Fitting a nanobody to a head-to-tail stopper

A phenylalanine on a helix near the start of the chain is the landmark of this site on the head-to-tail stopper from Brevibacterium. Around it lie leucines, another phenylalanine and a polar stretch of strands. The binder is a nanobody, numbered sequentially along its chain, as is the target. Every structure and outcome here is computed, and none is measured.

Target sequence, possibly one domain of the protein: MADELELFWVHKTTVRTYEGSGPFGETYAAPVDVPCFIDSTRKLVRDQTGREVVAEATIQGPVTHAAKFTPESLATINGAERTVLTVATHYSGSLGLPDHFEVTTT

Starting nanobody: QVQLQESGGGLVQAGGSLRLSCAASGNIDSTDIMGWYRQAPGKEREFVAAINGASLTPYADSVKGRFTISRDNAKNTVYLQMNSLKPEDTAVYYCASFNSAYWGQGTQVTVSS

In silico complex, binder last:
Amino acid sequence: MADELELFWVHKTTVRTYEGSGPFGETYAAPVDVPCFIDSTRKLVRDQTGREVVAEATIQGPVTHAAKFTPESLATINGAERTVLTVATHYSGSLGLPDHFEVTTT
Amino acid sequence: QVQLQESGGGLVQAGGSLRLSCAASGNIDSTDIMGWYRQAPGKEREFVAAINGASLTPYADSVKGRFTISRDNAKNTVYLQMNSLKPEDTAVYYCASFNSAYWGQGTQVTVSS
Repeated sequence: MADELELFWVHKTTVRTYEGSGPFGETYAAPVDVPCFIDSTRKLVRDQTGREVVAEATIQGPVTHAAKFTPESLATINGAERTVLTVATHYSGSLGLPDHFEVTTT
Repeated sequence: QVQLQESGGGLVQAGGSLRLSCAASGNIDSTDIMGWYRQAPGKEREFVAAINGASLTPYADSVKGRFTISRDNAKNTVYLQMNSLKPEDTAVYYCASFNSAYWGQGTQVTVSS
């Protein structure tokens, strides 16, 4: 049985997971489509260096896809690849609420 | 840390209305997903309604058309307007924050026939 958060996943993003930097530039995994909700409201976040930056979008989705979204990964929004800025996975554990991921992008 | 406090429960006759409130003591992130669950004695907790930061509001089939969830981010509060109440709506109603993985202590709703 699908959890109740699946009723929110009315959008789609395509993610290319960051795999590292090499002599020929950045390497990404093959694209994977992920059901999600995309909120284009801008918000202020702190990047990995502690600097405040503006996220142009937030993507929320099912926890089964959370590992695909690491910092520097590329997520497609409206046909344009955006860089993942922050990553959170919300687990409830024994509290019994459904789990989900939340990431922000450029 | 977010703490959630429900209020507005009580005894009401079938066909009546109640409005539940869920006040958060901390800052609720604008993209936090908030919801209501309920639990009747001897039954498992069941989903009632949820709302995300963009006001998409899924409902359980049993309450569609009768219940309305809303949020006021300036007040850190989520509401559940319950209309056309039935005896089978009798339960403890719990507010939840999905991002904080927290629920409140609950408020009792009792619908008499």

That landmark is target F8, initially surrounded by binder I33 in CDR1 and A50, N52, L56 and P58 in CDR2. Binder T31 and N99 reach the polar strands, while F98 and W103 meet the target's L95–P98 loop. Each step makes one or more swaps in the working design, the best so far, and is compared with it.

N52F+F98L+N99H comes out far behind in the prediction. Binder F52 adds contact with target Q60. In CDR3, L98 trades target P98 for H100, and H99 hydrogen-bonds to Q60 and H100 but loses the bond to E102. That loss may matter, though the swaps cannot be judged separately.

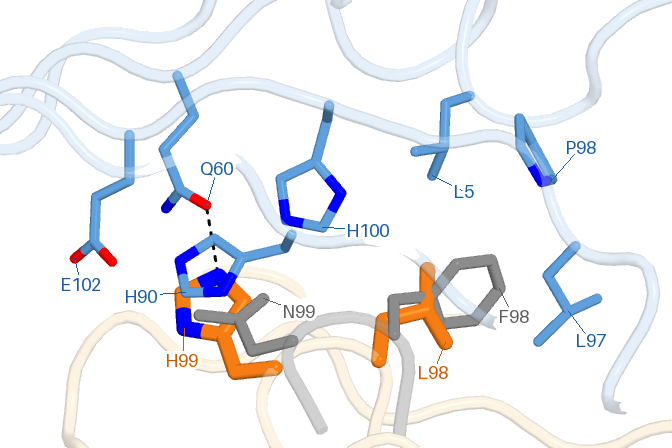
F98L and N99H near target L5, P98, H100 and E102, with old side chains gray, new ones orange and target residues blue. The close-ups each come from a single predicted structure, whose polar contacts are dashed; a bond that most other predictions lack is treated as absent in the text.

L56Y ranks higher. The CDR2 tyrosine meets the same target residues as the leucine, F8, V10 and F37, and binder A54 gains contact with target D39. A broad ring probably covers this aromatic patch more fully. L56Y enters the working design.

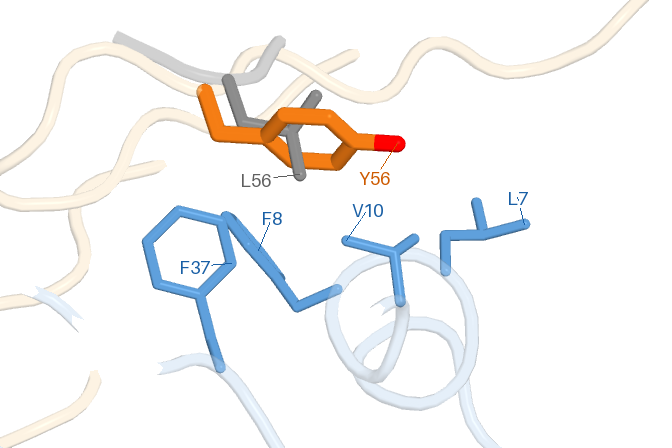
L56Y beside target L7, F8, V10 and F37.

With I33V+Y56R+N99R, the design ranks far lower. The shorter V33 no longer reaches target Q60 or H100, and R56 gives up target F37 while bonding to the L7 backbone. R99 forms a salt bridge with target E102 but sits near positive K43, which may offset the attraction.

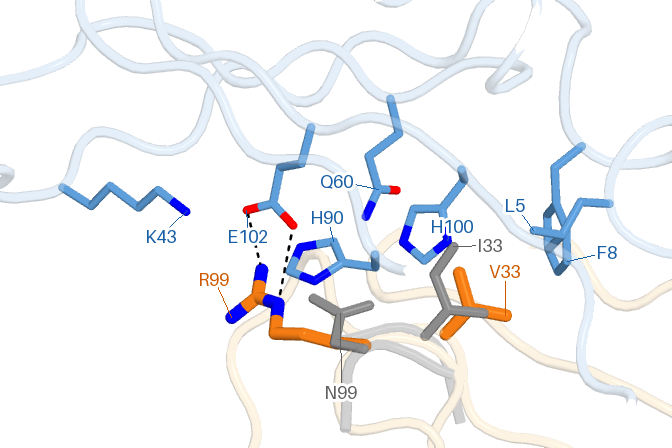
N99R and I33V with target F8, K43, Q60, H100 and E102.

N52L leaves the ranking about level. Leucine rests against target F8 and F37, as asparagine does. Nearby, binder I33 shifts from target L5 and H100 toward W9, and Y56 bonds to the L7 backbone. A greasier side chain seems tolerated here, but the swap is not kept.

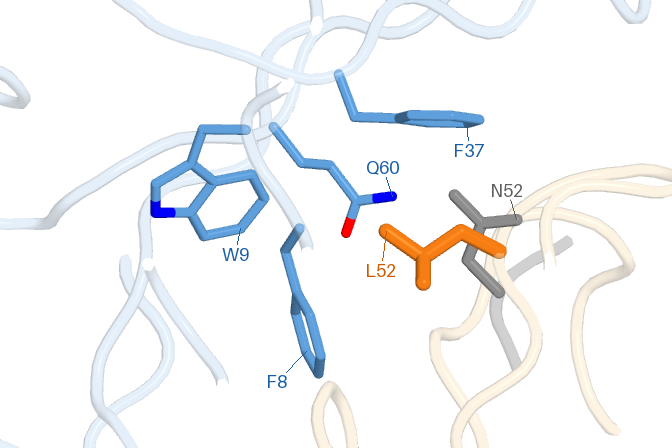
N52L among target F8, W9, F37 and Q60.

P58L comes out behind. Both residues lie against L7 and F8 on the target helix, so the contacts do not explain the drop. Proline's compact, rigid ring may suit the backbone at this end of CDR2.

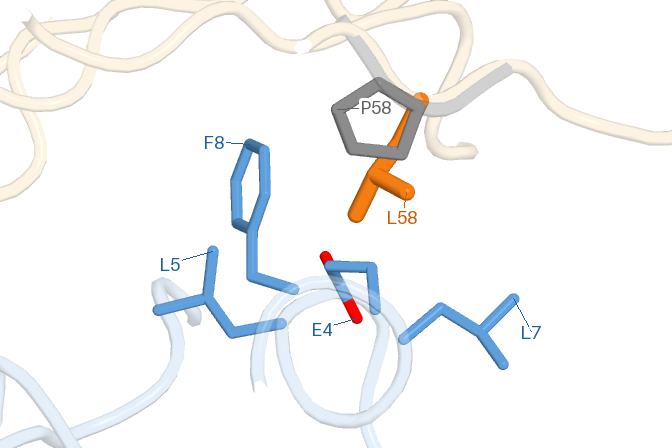
P58L facing target E4, L5, L7 and F8.

The prediction puts S55D+Y56N+N99S far behind. Binder position 55 has no lasting contact before or after. N56 loses target V10, and S99 keeps its contact with H90 but drops the hydrogen bonds to H100 and E102. Two separate parts of the interface thin out together, and either could be responsible.

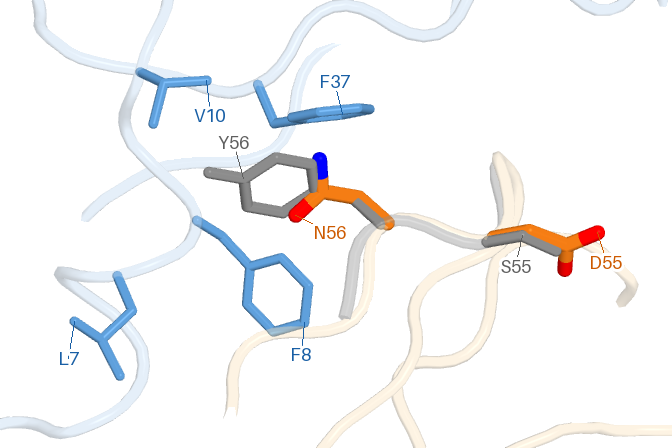
Y56N and S55D near target L7, F8, V10 and F37.

I33S ranks far lower. Isoleucine nestles among target L5, F8, Q60 and H100, whereas serine only grazes F8 and Q60. Binder D29 and T31 also lose their links to target K43. The hydrophobic bulk probably both fills a hollow and steadies CDR1.

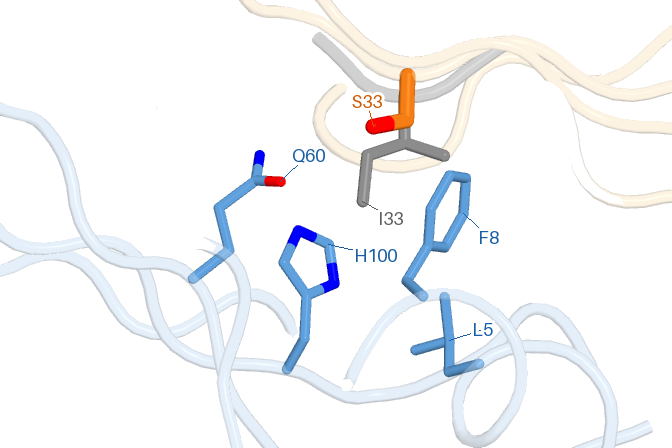
I33S amid target L5, F8, Q60 and H100.

Y56F+A101V+Y102F makes no real difference to the ranking. F56 retains target F8, V10 and F37, suggesting that the ring matters more than the hydroxyl. In CDR3, V101 adds target L95 to its S92 contact, and F102, like the tyrosine, only brushes L97. The working design keeps L56Y as its only swap.

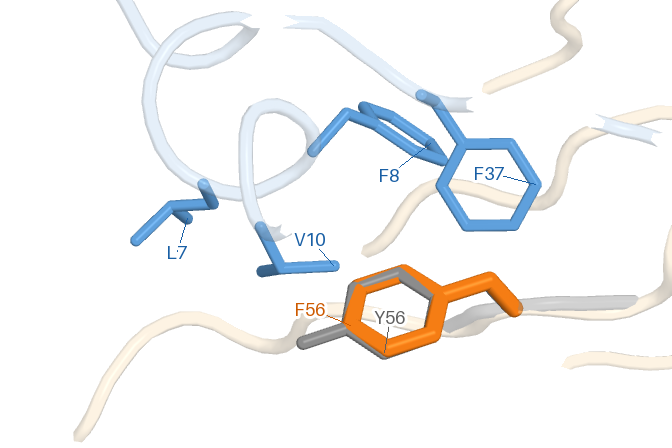
Y56F against target L7, F8, V10 and F37.

A96F also ranks about even and is set aside. The larger CDR3 side chain reaches target L95 as well as L97, but binder F98 loses L97 and W103 loses its bond to the L95 backbone. The gains and losses appear to cancel.

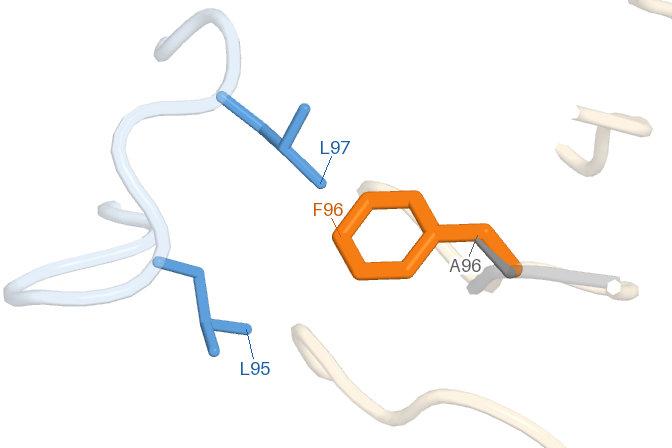
A96F next to target L95 and L97.

T31W+F98Y+N99R falls behind in the prediction. W31 leans on target D39 and K43 but lacks threonine's hydrogen bonds to K43 and E102, and binder D29 loses its salt bridge to K43. Y98 keeps the phenylalanine's partners, while R99 again sits near both E102 and K43. The disturbed polar network is a plausible cause.

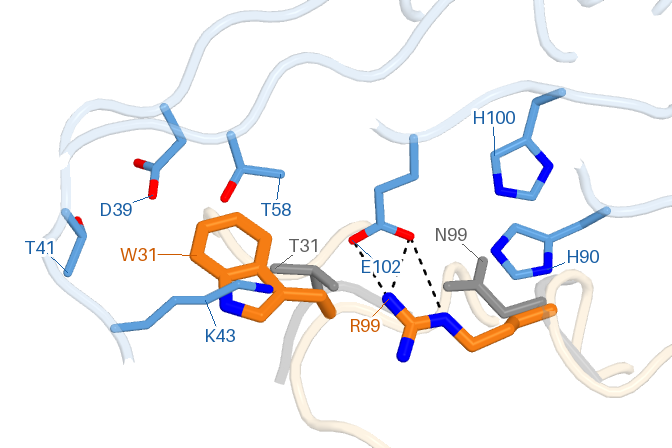
T31W and N99R with target D39, K43, T58, H90 and E102.

D29S+N52L+S97G comes out ahead. Serine gives up the salt bridge to target K43, but also removes a negative charge near E102, although binder D32 now lies near that glutamate. L52 keeps target F8 and F37, and G97, like the serine before it, scarcely meets L97. Since N52L alone changed little, the gain may come from the other swaps or from the combination. All three join the working design.

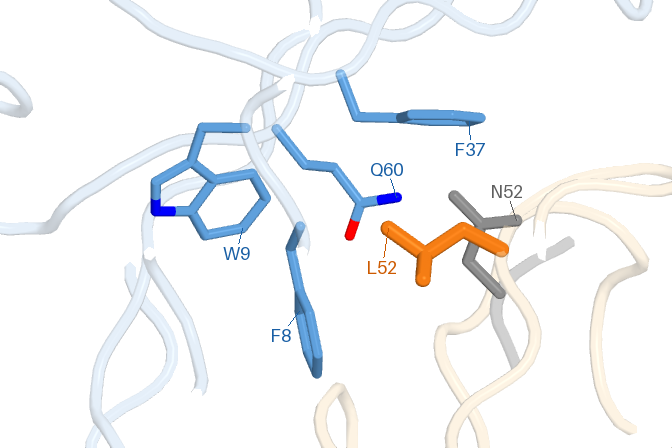
N52L alongside target F8, W9, F37 and Q60.

T31Q+F98L+N99H ranks far lower. Q31 hydrogen-bonds to target T58 in place of K43. L98 lets go of target L5, F8 and L97, retaining P98 and gaining H100, and H99 again misses E102. Both hydrophobic and polar contacts suffer, so no single swap can take the blame.

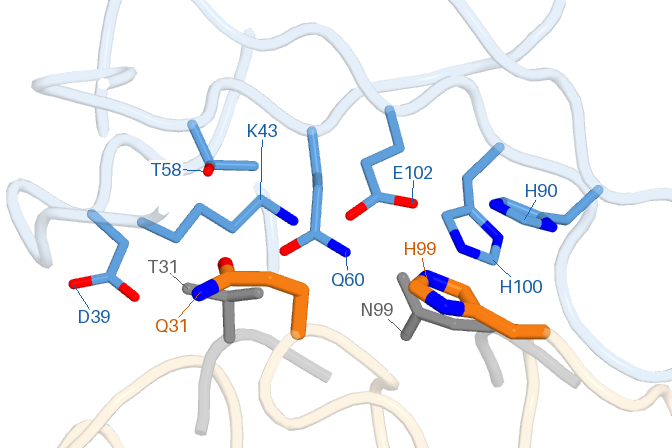
T31Q and N99H near target K43, T58, Q60, H100 and E102.

T31I lands far behind in the prediction. Isoleucine branches like threonine and preserves both the target T58 contact and the backbone bond to Q60. It loses D39, however, and has no hydroxyl to bond with K43. This charged corner seems to favor a small polar side chain.

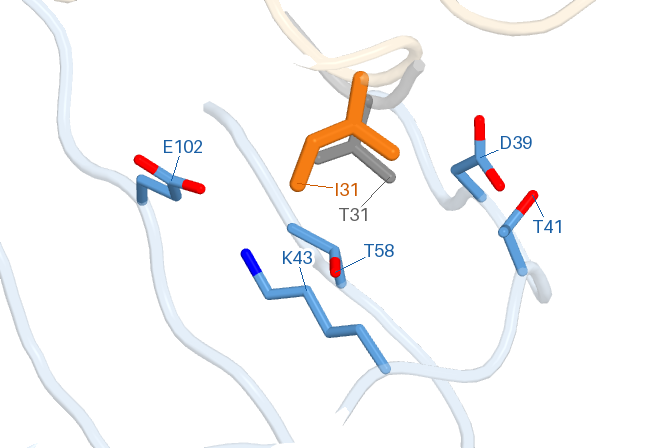
T31I among target D39, T41, K43, T58 and E102.

S100G ranks higher. The CDR3 serine has no steady partner, glycine only skims target H90, and binder N99 loses its backbone bond to H90. The contacts offer no explanation, though glycine may let the loop turn with less strain. The swap is carried forward.

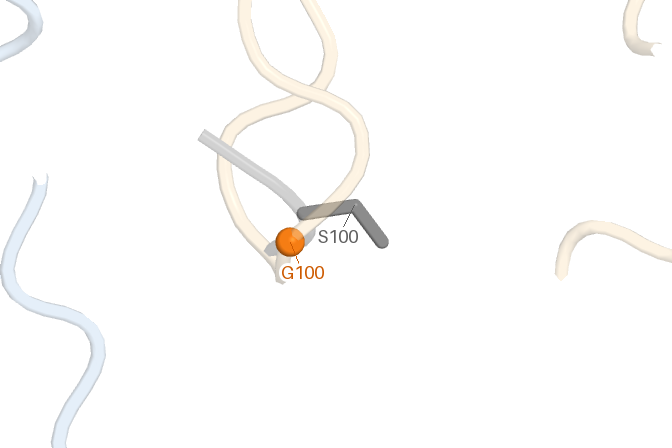
S100G, with no target residue near enough to be drawn.

Y56K comes out behind. Tyrosine covers target F8, V10 and F37 and bonds to the L7 backbone, while lysine makes only glancing contact with L7 and F8. Binder F47 also slips off those two residues. A flexible, charged chain looks like a poor substitute for a ring here.

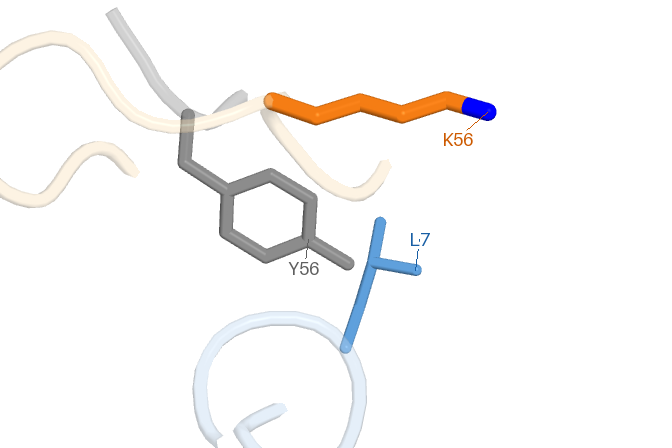
Y56K near target L7, with the old binder overlaid on the new pose.

N99S ranks far lower. Serine stays against target H90 and regains the backbone bond there, but the hydrogen bonds to Q60 and E102 disappear. It is probably too short to span them as asparagine's amide does.

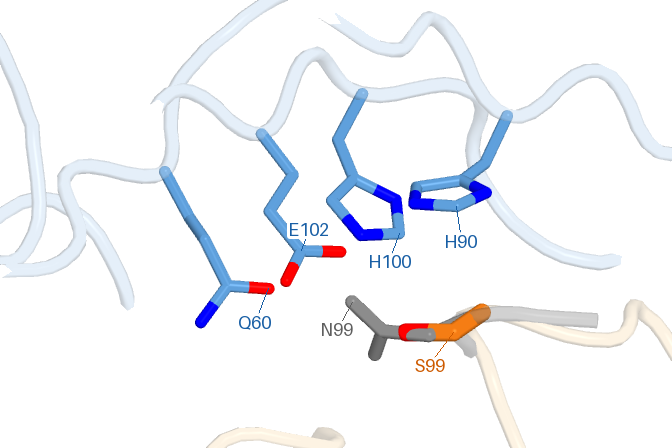
N99S with target Q60, H90, H100 and E102.

N99G, too, comes out far behind. Only a backbone bond to target H90 remains, and binder Y102 loses its hold on target Y91 and S92. As with serine, the missing amide is the likely cost.

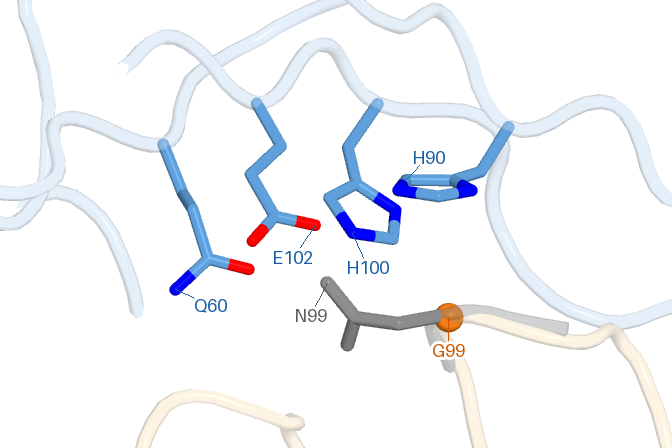
N99G facing target Q60, H90, H100 and E102.

The best design overall carries D29S+N52L+L56Y+S97G+S100G. It ranks far higher than the start, and its interface is predicted with confidence.

Final nanobody: QVQLQESGGGLVQAGGSLRLSCAASGNISSTDIMGWYRQAPGKEREFVAAILGASYTPYADSVKGRFTISRDNAKNTVYLQMNSLKPEDTAVYYCAGFNGAYWGQGTQVTVSS

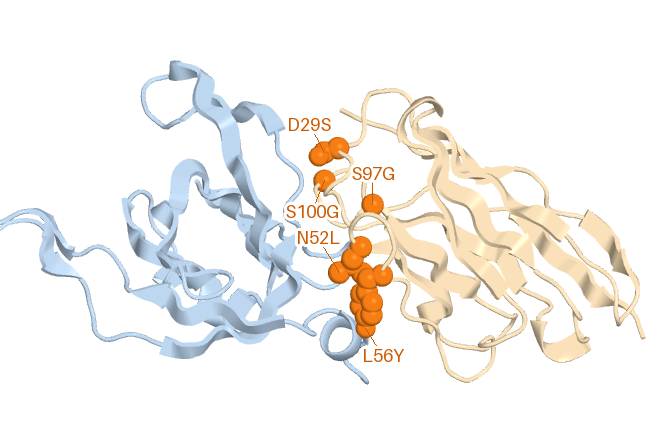
The final complex, with the target pale blue, the binder pale orange and side chains that differ from the start as orange spheres.

Around target F8, the predictions favor a close hydrophobic fit: isoleucine at binder 33, proline at 58 and an aromatic ring at 56 that extends over target V10 and F37. Binder 52 accepts asparagine or leucine. Binder F98 and W103 cover the target's leucine-rich loop in the final model, and extra bulk at 96 brings no predicted gain.

On the polar strands, the predictions favor threonine at binder 31, bonding to target K43, and asparagine at 99, bridging target Q60 and E102. Every design that replaces either ranks lower. Glycine is favored at binder 100, while serine at 29 and glycine at 97 are supported only in combination. The changes to avoid, by these predictions, are a small polar residue at 33, leucine at 58, lysine at 56, a greasy side chain at 31 and shortening the side chain at 99.